Researcher: The target is a 4-oxalocrotonate tautomerase-like domain-containing protein from Bacillales.

Target sequence: MPIINIDCWEGFNEEQKKEWIKELTVVTNKLFNIPPDKILVILRDTPLINWGQAGAVAADPDFLENSRITELKLEA

Starting minibinder: SQPKALKELALRVLRFLRRLMRGGSARAVITFTFDKSELDVDNPAEIVAEAQAEVEAEAAGEDDGSEATIIVNIVQ

Folding the sequences together gives this model.
Amino acid sequence: MPIINIDCWEGFNEEQKKEWIKELTVVTNKLFNIPPDKILVILRDTPLINWGQAGAVAADPDFLENSRITELKLEA
Amino acid sequence: SQPKALKELALRVLRFLRRLMRGGSARAVITFTFDKSELDVDNPAEIVAEAQAEVEAEAAGEDDGSEATIIVNIVQ
């Protein structure tokens, strides 16, 4: 039984989330010939304040740039 | 072929995320967990790495702030 976990940013509406779950089920069924009742999809949207990458928080305005740093700078 | 199917799944997931955002930005982590028997592959770790590389290459072609991370777990 495949399990598909989605962790995404908040901001998608109910219709978009339903479309995403359905598409993943359809594609998995078609590509792997797995019956739909064996495809489990769990979607969790995450408040932007709870999403971090490279030490940057998604709620902050400079997240795009700051989430892509490859080295941390130490400050005294 | 299962290696081609896994790559196509990963690409369809990425393309669907981009459609949902419609010029906005979002990040997502999508984790697929398959039983080994469901994939019927000789080298599952290599196939997972190839699918992830394909997603990274397609994502690098656009810098709109959107990013999908694909994780594939294979259990026995």

Modeller: All structures and outcomes here come from computed predictions, not measurements.

Researcher: Verdict on F32K, in the binder's first strand?

Modeller: Detrimental, as predicted. The phenylalanine rests against target I4, whereas lysine leaves it for the target's own F32, and several contacts elsewhere disappear. A charge probably suits this nonpolar patch poorly. The starting sequence remains the working design.

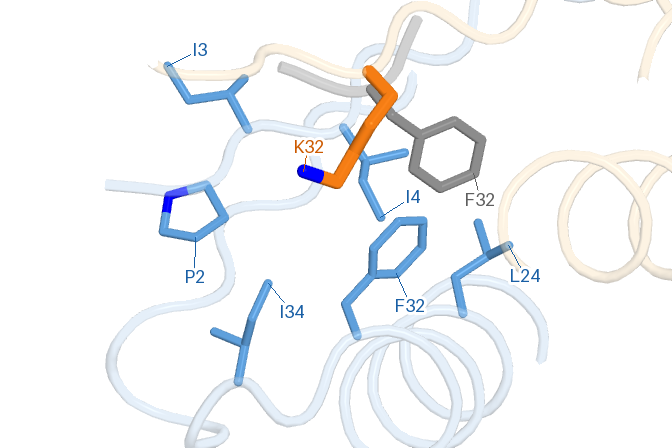
F32K near target I4, L24 and F32, with the old side chain gray, the new one orange and target residues blue. These views use one predicted model apiece and draw its polar contacts as dashes; only those that persist from model to model count as bonds in the text.

Researcher: Are V29L and G65L together likely to hurt the interaction?

Modeller: No, they should help greatly, and both enter the working design. Binder strand position 29 keeps its backbone hydrogen bond with target D7 but loses contact with W51. In a binder loop, L65 settles against target L64, which glycine only grazed. Added nonpolar contact may help, though this candidate alone cannot separate the changes.

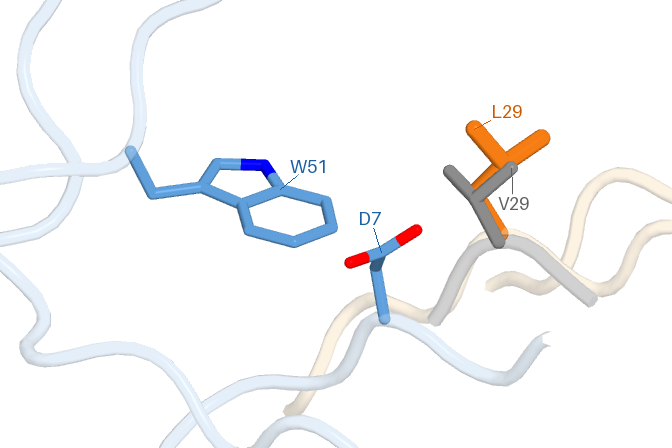
V29L with target D7 and W51.

Researcher: Is A28F with E67M an improvement or a regression over the working design?

Modeller: Neither; predicted binding is on par, so the pair is dropped. Binder F28 reaches beyond target C8 to F12 and W20. On the second strand, M67 gives up a salt bridge to target R68. Gains and losses may cancel.

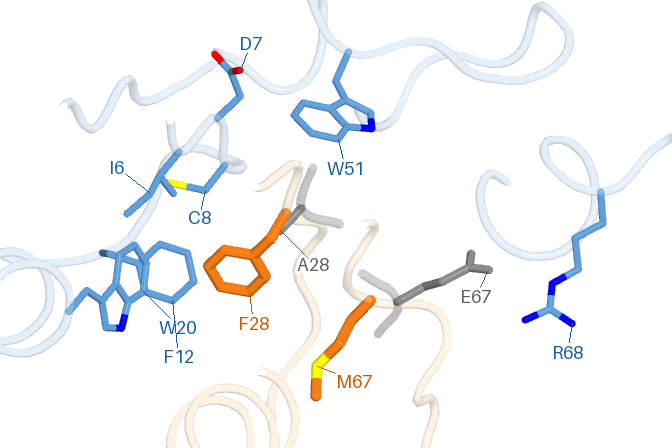
A28F and E67M with target C8, F12, W20 and R68.

Researcher: Verdict on R19V plus M21W, in the first helix?

Modeller: Neutral in the predictions, and neither is kept. Binder position 19 has no lasting target contact either way, and tryptophan at 21 meets target F12 just as methionine does, finding no additional partner.

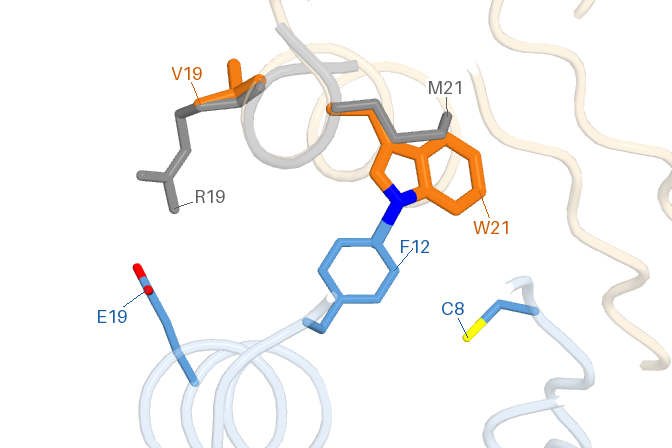
M21W and R19V near target C8, F12 and E19.

Researcher: Would L6K with L9P hurt binding?

Modeller: Yes, the predicted loss is large, so the working design stands. Binder K6 hydrogen-bonds to the backbone of target L31, but position 9 shifts from target V27 and F32 to K30 and L31, and neighbouring helix residues lose contacts. Proline lacks a backbone amide hydrogen and may disturb the helix, though lysine could share the blame.

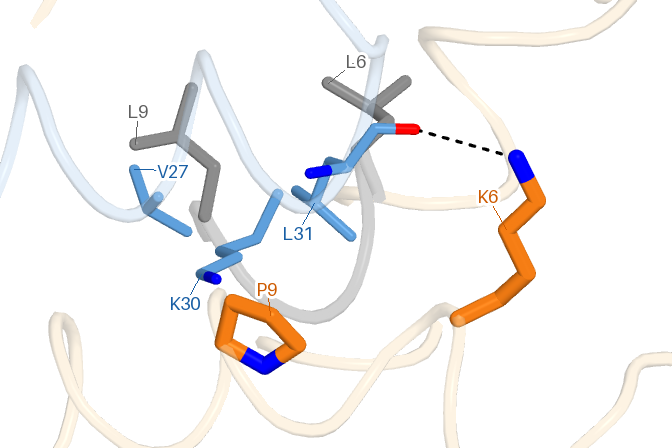
L9P and L6K near target V27, K30 and L31, with the old binder laid onto the new pose.

Researcher: Is A28F with E67D an improvement or a regression?

Modeller: A large predicted regression, and it is discarded. Binder F28 again reaches target F12 and W20, and D67 keeps the R68 salt bridge, while binder V13 and M21 lose target L24 and F12. Only position 67 differs from the neutral A28F candidate, which implicates aspartate in this setting, although its own contact doesn't explain why.

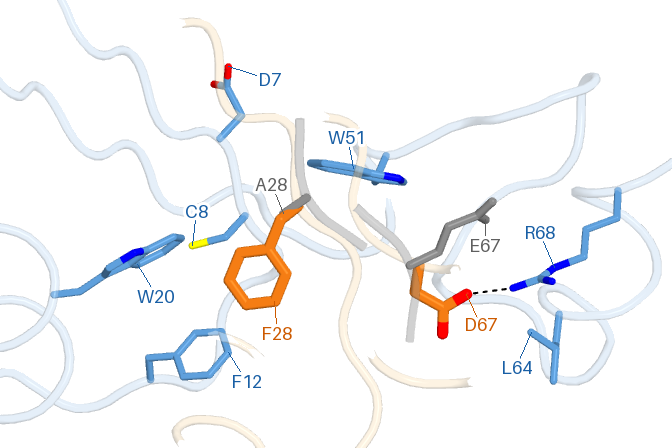
A28F and E67D with target C8, F12, W20 and R68.

Researcher: Verdict on F32L?

Modeller: Computed to be neutral, so phenylalanine stays. Leucine preserves the contact with target I4. Given the lysine result, this position seems to want nonpolar bulk without requiring a ring.

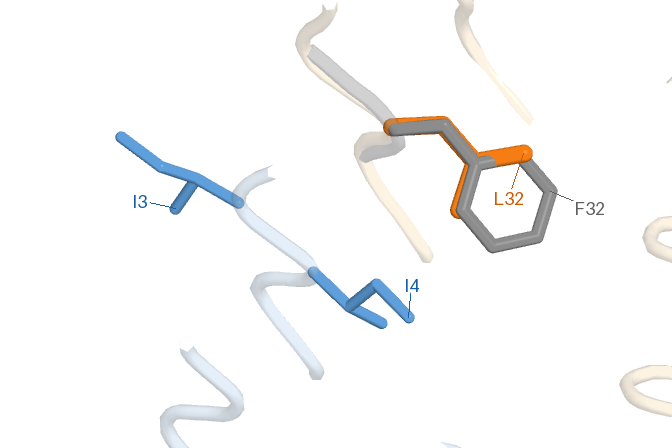
F32L beside target I3 and I4.

Researcher: Is R12G with F32M likely to weaken the interaction?

Modeller: Yes, it is predicted to, and neither carries forward. Glycine removes binder R12's salt bridge to target E23 and its contact with V27, and may loosen the helix. Methionine only brushes target I3 and I4. Either change could be responsible.

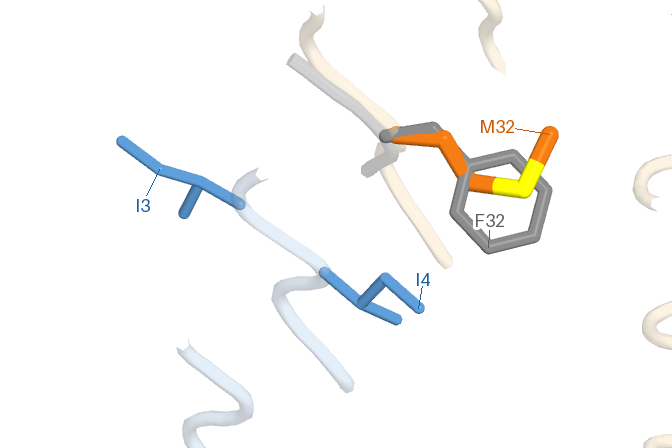
F32M beside target I3 and I4.

Researcher: L6M with E67A: improvement or regression?

Modeller: A large regression in the model, so both are dropped. Binder M6 makes fuller contact with target F32, while A67 loses the salt bridge to target R68. The neutral E67M candidate also lacks that bridge, so its loss is an incomplete explanation.

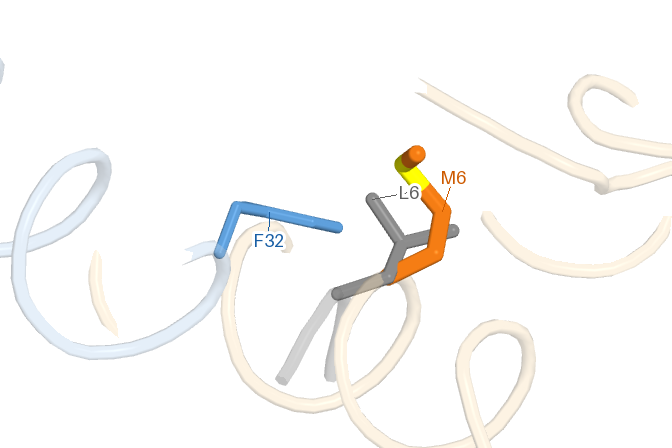
L6M next to target F32.

Researcher: Verdict on R19V alone?

Modeller: Neutral for predicted binding, and arginine stays. It has no stable partner on the target, and valine merely skims target Q16, so this helix position appears peripheral.

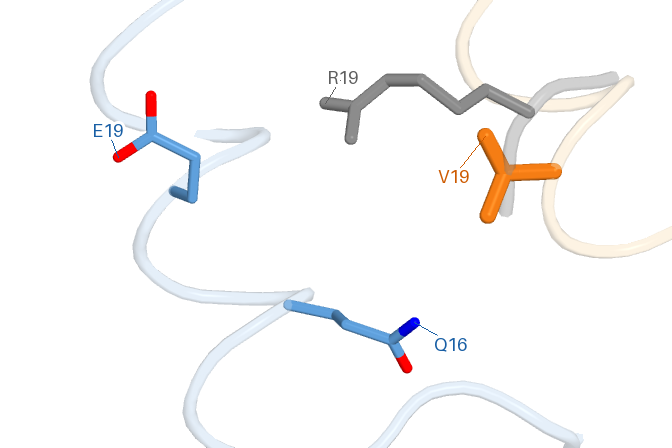
R19V near target Q16 and E19.

Researcher: Is the loop change E38M likely to hurt?

Modeller: No, binding is expected to stay about the same, and the working design is unchanged. Methionine loses the hydrogen bond to target M1's backbone but still lies against M1, P2 and I34, suggesting that bond is dispensable.

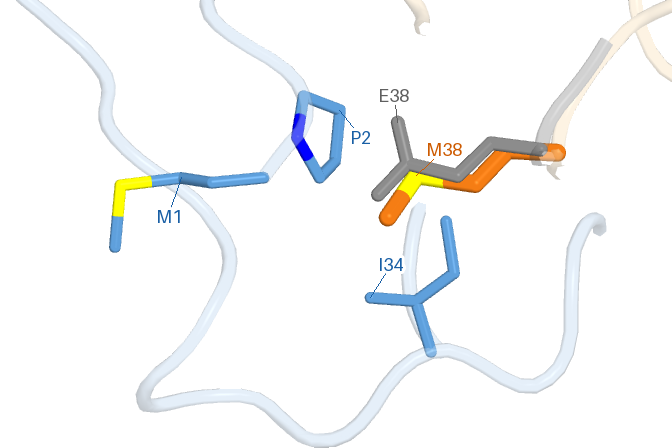
E38M with target M1, P2 and I34.

Researcher: Does L6Y with L17V improve on the working design or fall behind it?

Modeller: It falls behind in the predictions and is set aside. Binder position 6 still hardly reaches target F32, and position 17 still touches target W20. These contacts don't explain the decline.

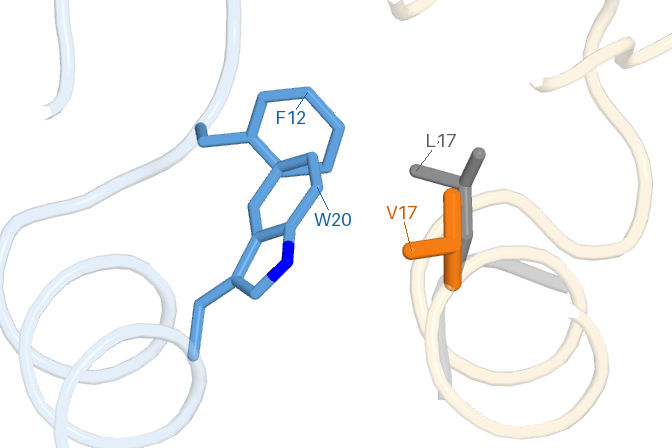
L17V near target F12 and W20.

Researcher: Verdict on L29V?

Modeller: Predicted to be beneficial, and it joins the working design. Valine keeps the backbone bond to target D7 and regains W51, while binder I30 regains target W20. Its beta-branched shape probably suits the strand. Only G65L now differs from the start, so the earlier gain belongs to that change.

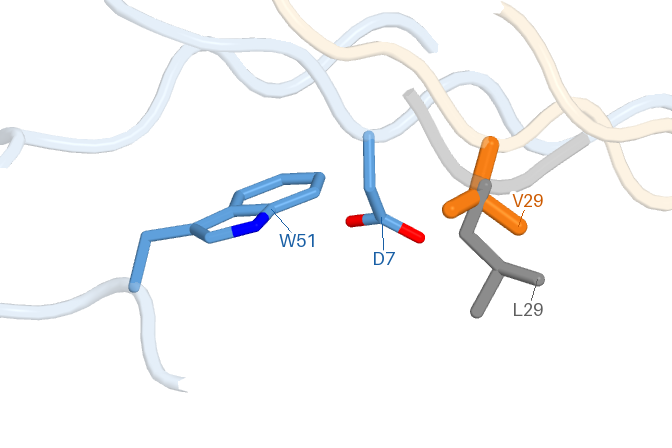
L29V with target D7 and W51.

Researcher: Would L20Y with F34W hurt the interaction?

Modeller: Yes, modelled binding weakens, and neither is kept. Binder Y20 gains a hydrogen bond to target E19 but loses W20, as do binder A28 and I30. Binder W34 adds target T28 and I34. The larger rings may unsettle the fit around W20, but their effects aren't separated.

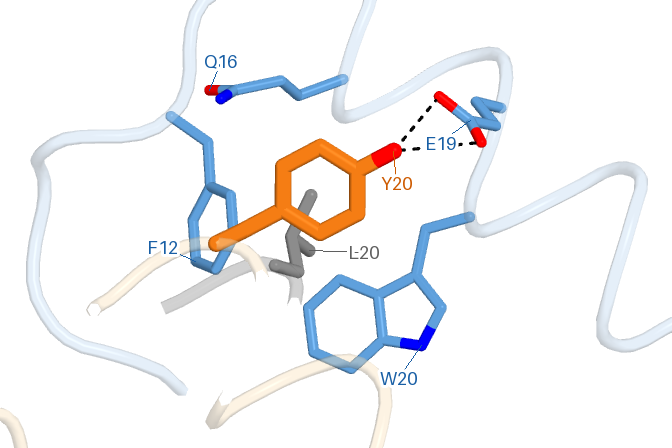
L20Y among target F12, Q16, E19 and W20.

Researcher: Is L17E with I30T an improvement or a regression?

Modeller: A predicted improvement, and both are adopted. From the binder's helix, E17 still lies against target W20 and adds a hydrogen bond to it, plausibly through the indole NH. On the strand, T30 trades isoleucine's packing against target I6 and W20 for glancing contacts. The new bond may outweigh that loss, but neither change appears alone.

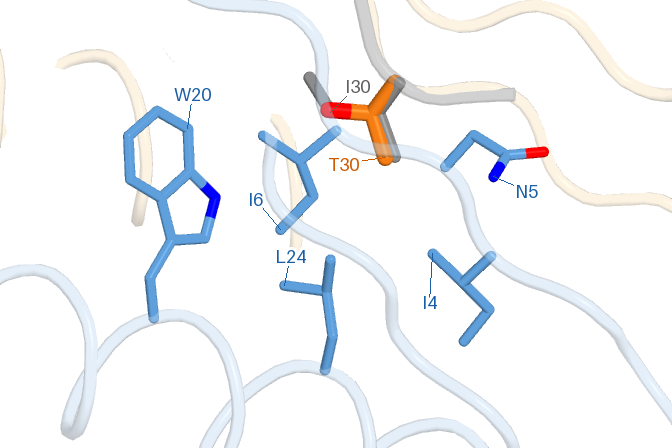
I30T near target I4, N5, I6, W20 and L24.

Researcher: Verdict on T31V with E38W?

Modeller: Neutral as modelled, so the working design stays. Binder position 31 bonds to target N5 through its backbone with either side chain. Binder W38 keeps target P2 and I34 and exchanges M1 for P35, apparently an even trade.

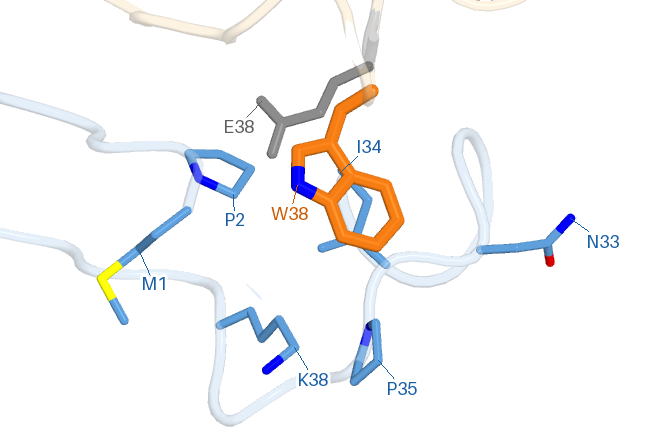
E38W with target M1, P2, I34 and P35.

Researcher: Which design is best overall?

Modeller: The one carrying L17E, I30T and G65L. It is predicted to bind far better than the start, with a confidently modelled interface.

Final sequence: SQPKALKELALRVLRFERRLMRGGSARAVTTFTFDKSELDVDNPAEIVAEAQAEVEAEAAGEDDLSEATIIVNIVQ

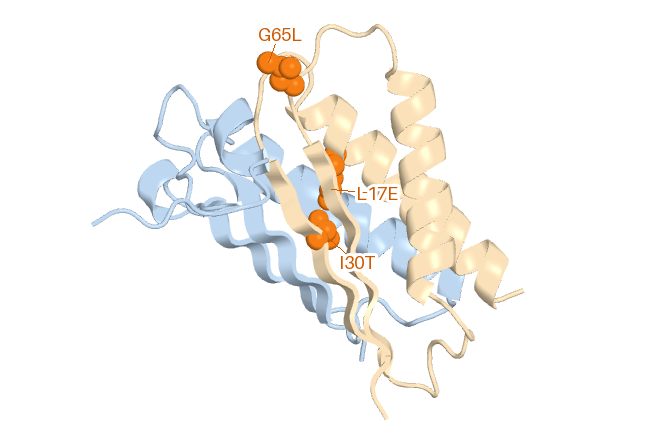
The final complex, with the target pale blue, the binder pale orange and side chains that differ from the start as orange spheres.

Researcher: What does this target want from a binder?

Modeller: The predictions favor a strand whose backbone, at binder positions 27, 29, 31 and 33, pairs with target W9, D7, N5 and I3. Valine is preferred to leucine at 29, beside target W51, and phenylalanine or leucine suits 32, against target I4.

Alongside it, they favor a helix laying nonpolar L9, V13, F16, L20 and M21 across target F12, W20, L24, V27, L31 and F32. Binder E17, hydrogen-bonded to target W20, does well when paired with T30. The clearest single gain is leucine at binder loop position 65, against target L64. Binder positions 19 and 38 tolerate the replacements tried.

The predictions argue against lysine at binder position 32 and, from paired changes only, against proline at 9, glycine at 12, larger rings at 20 and 34, and aspartate or alanine at 67. Every candidate replacing binder L6 also fares worse, though always with a second change that may be the cause.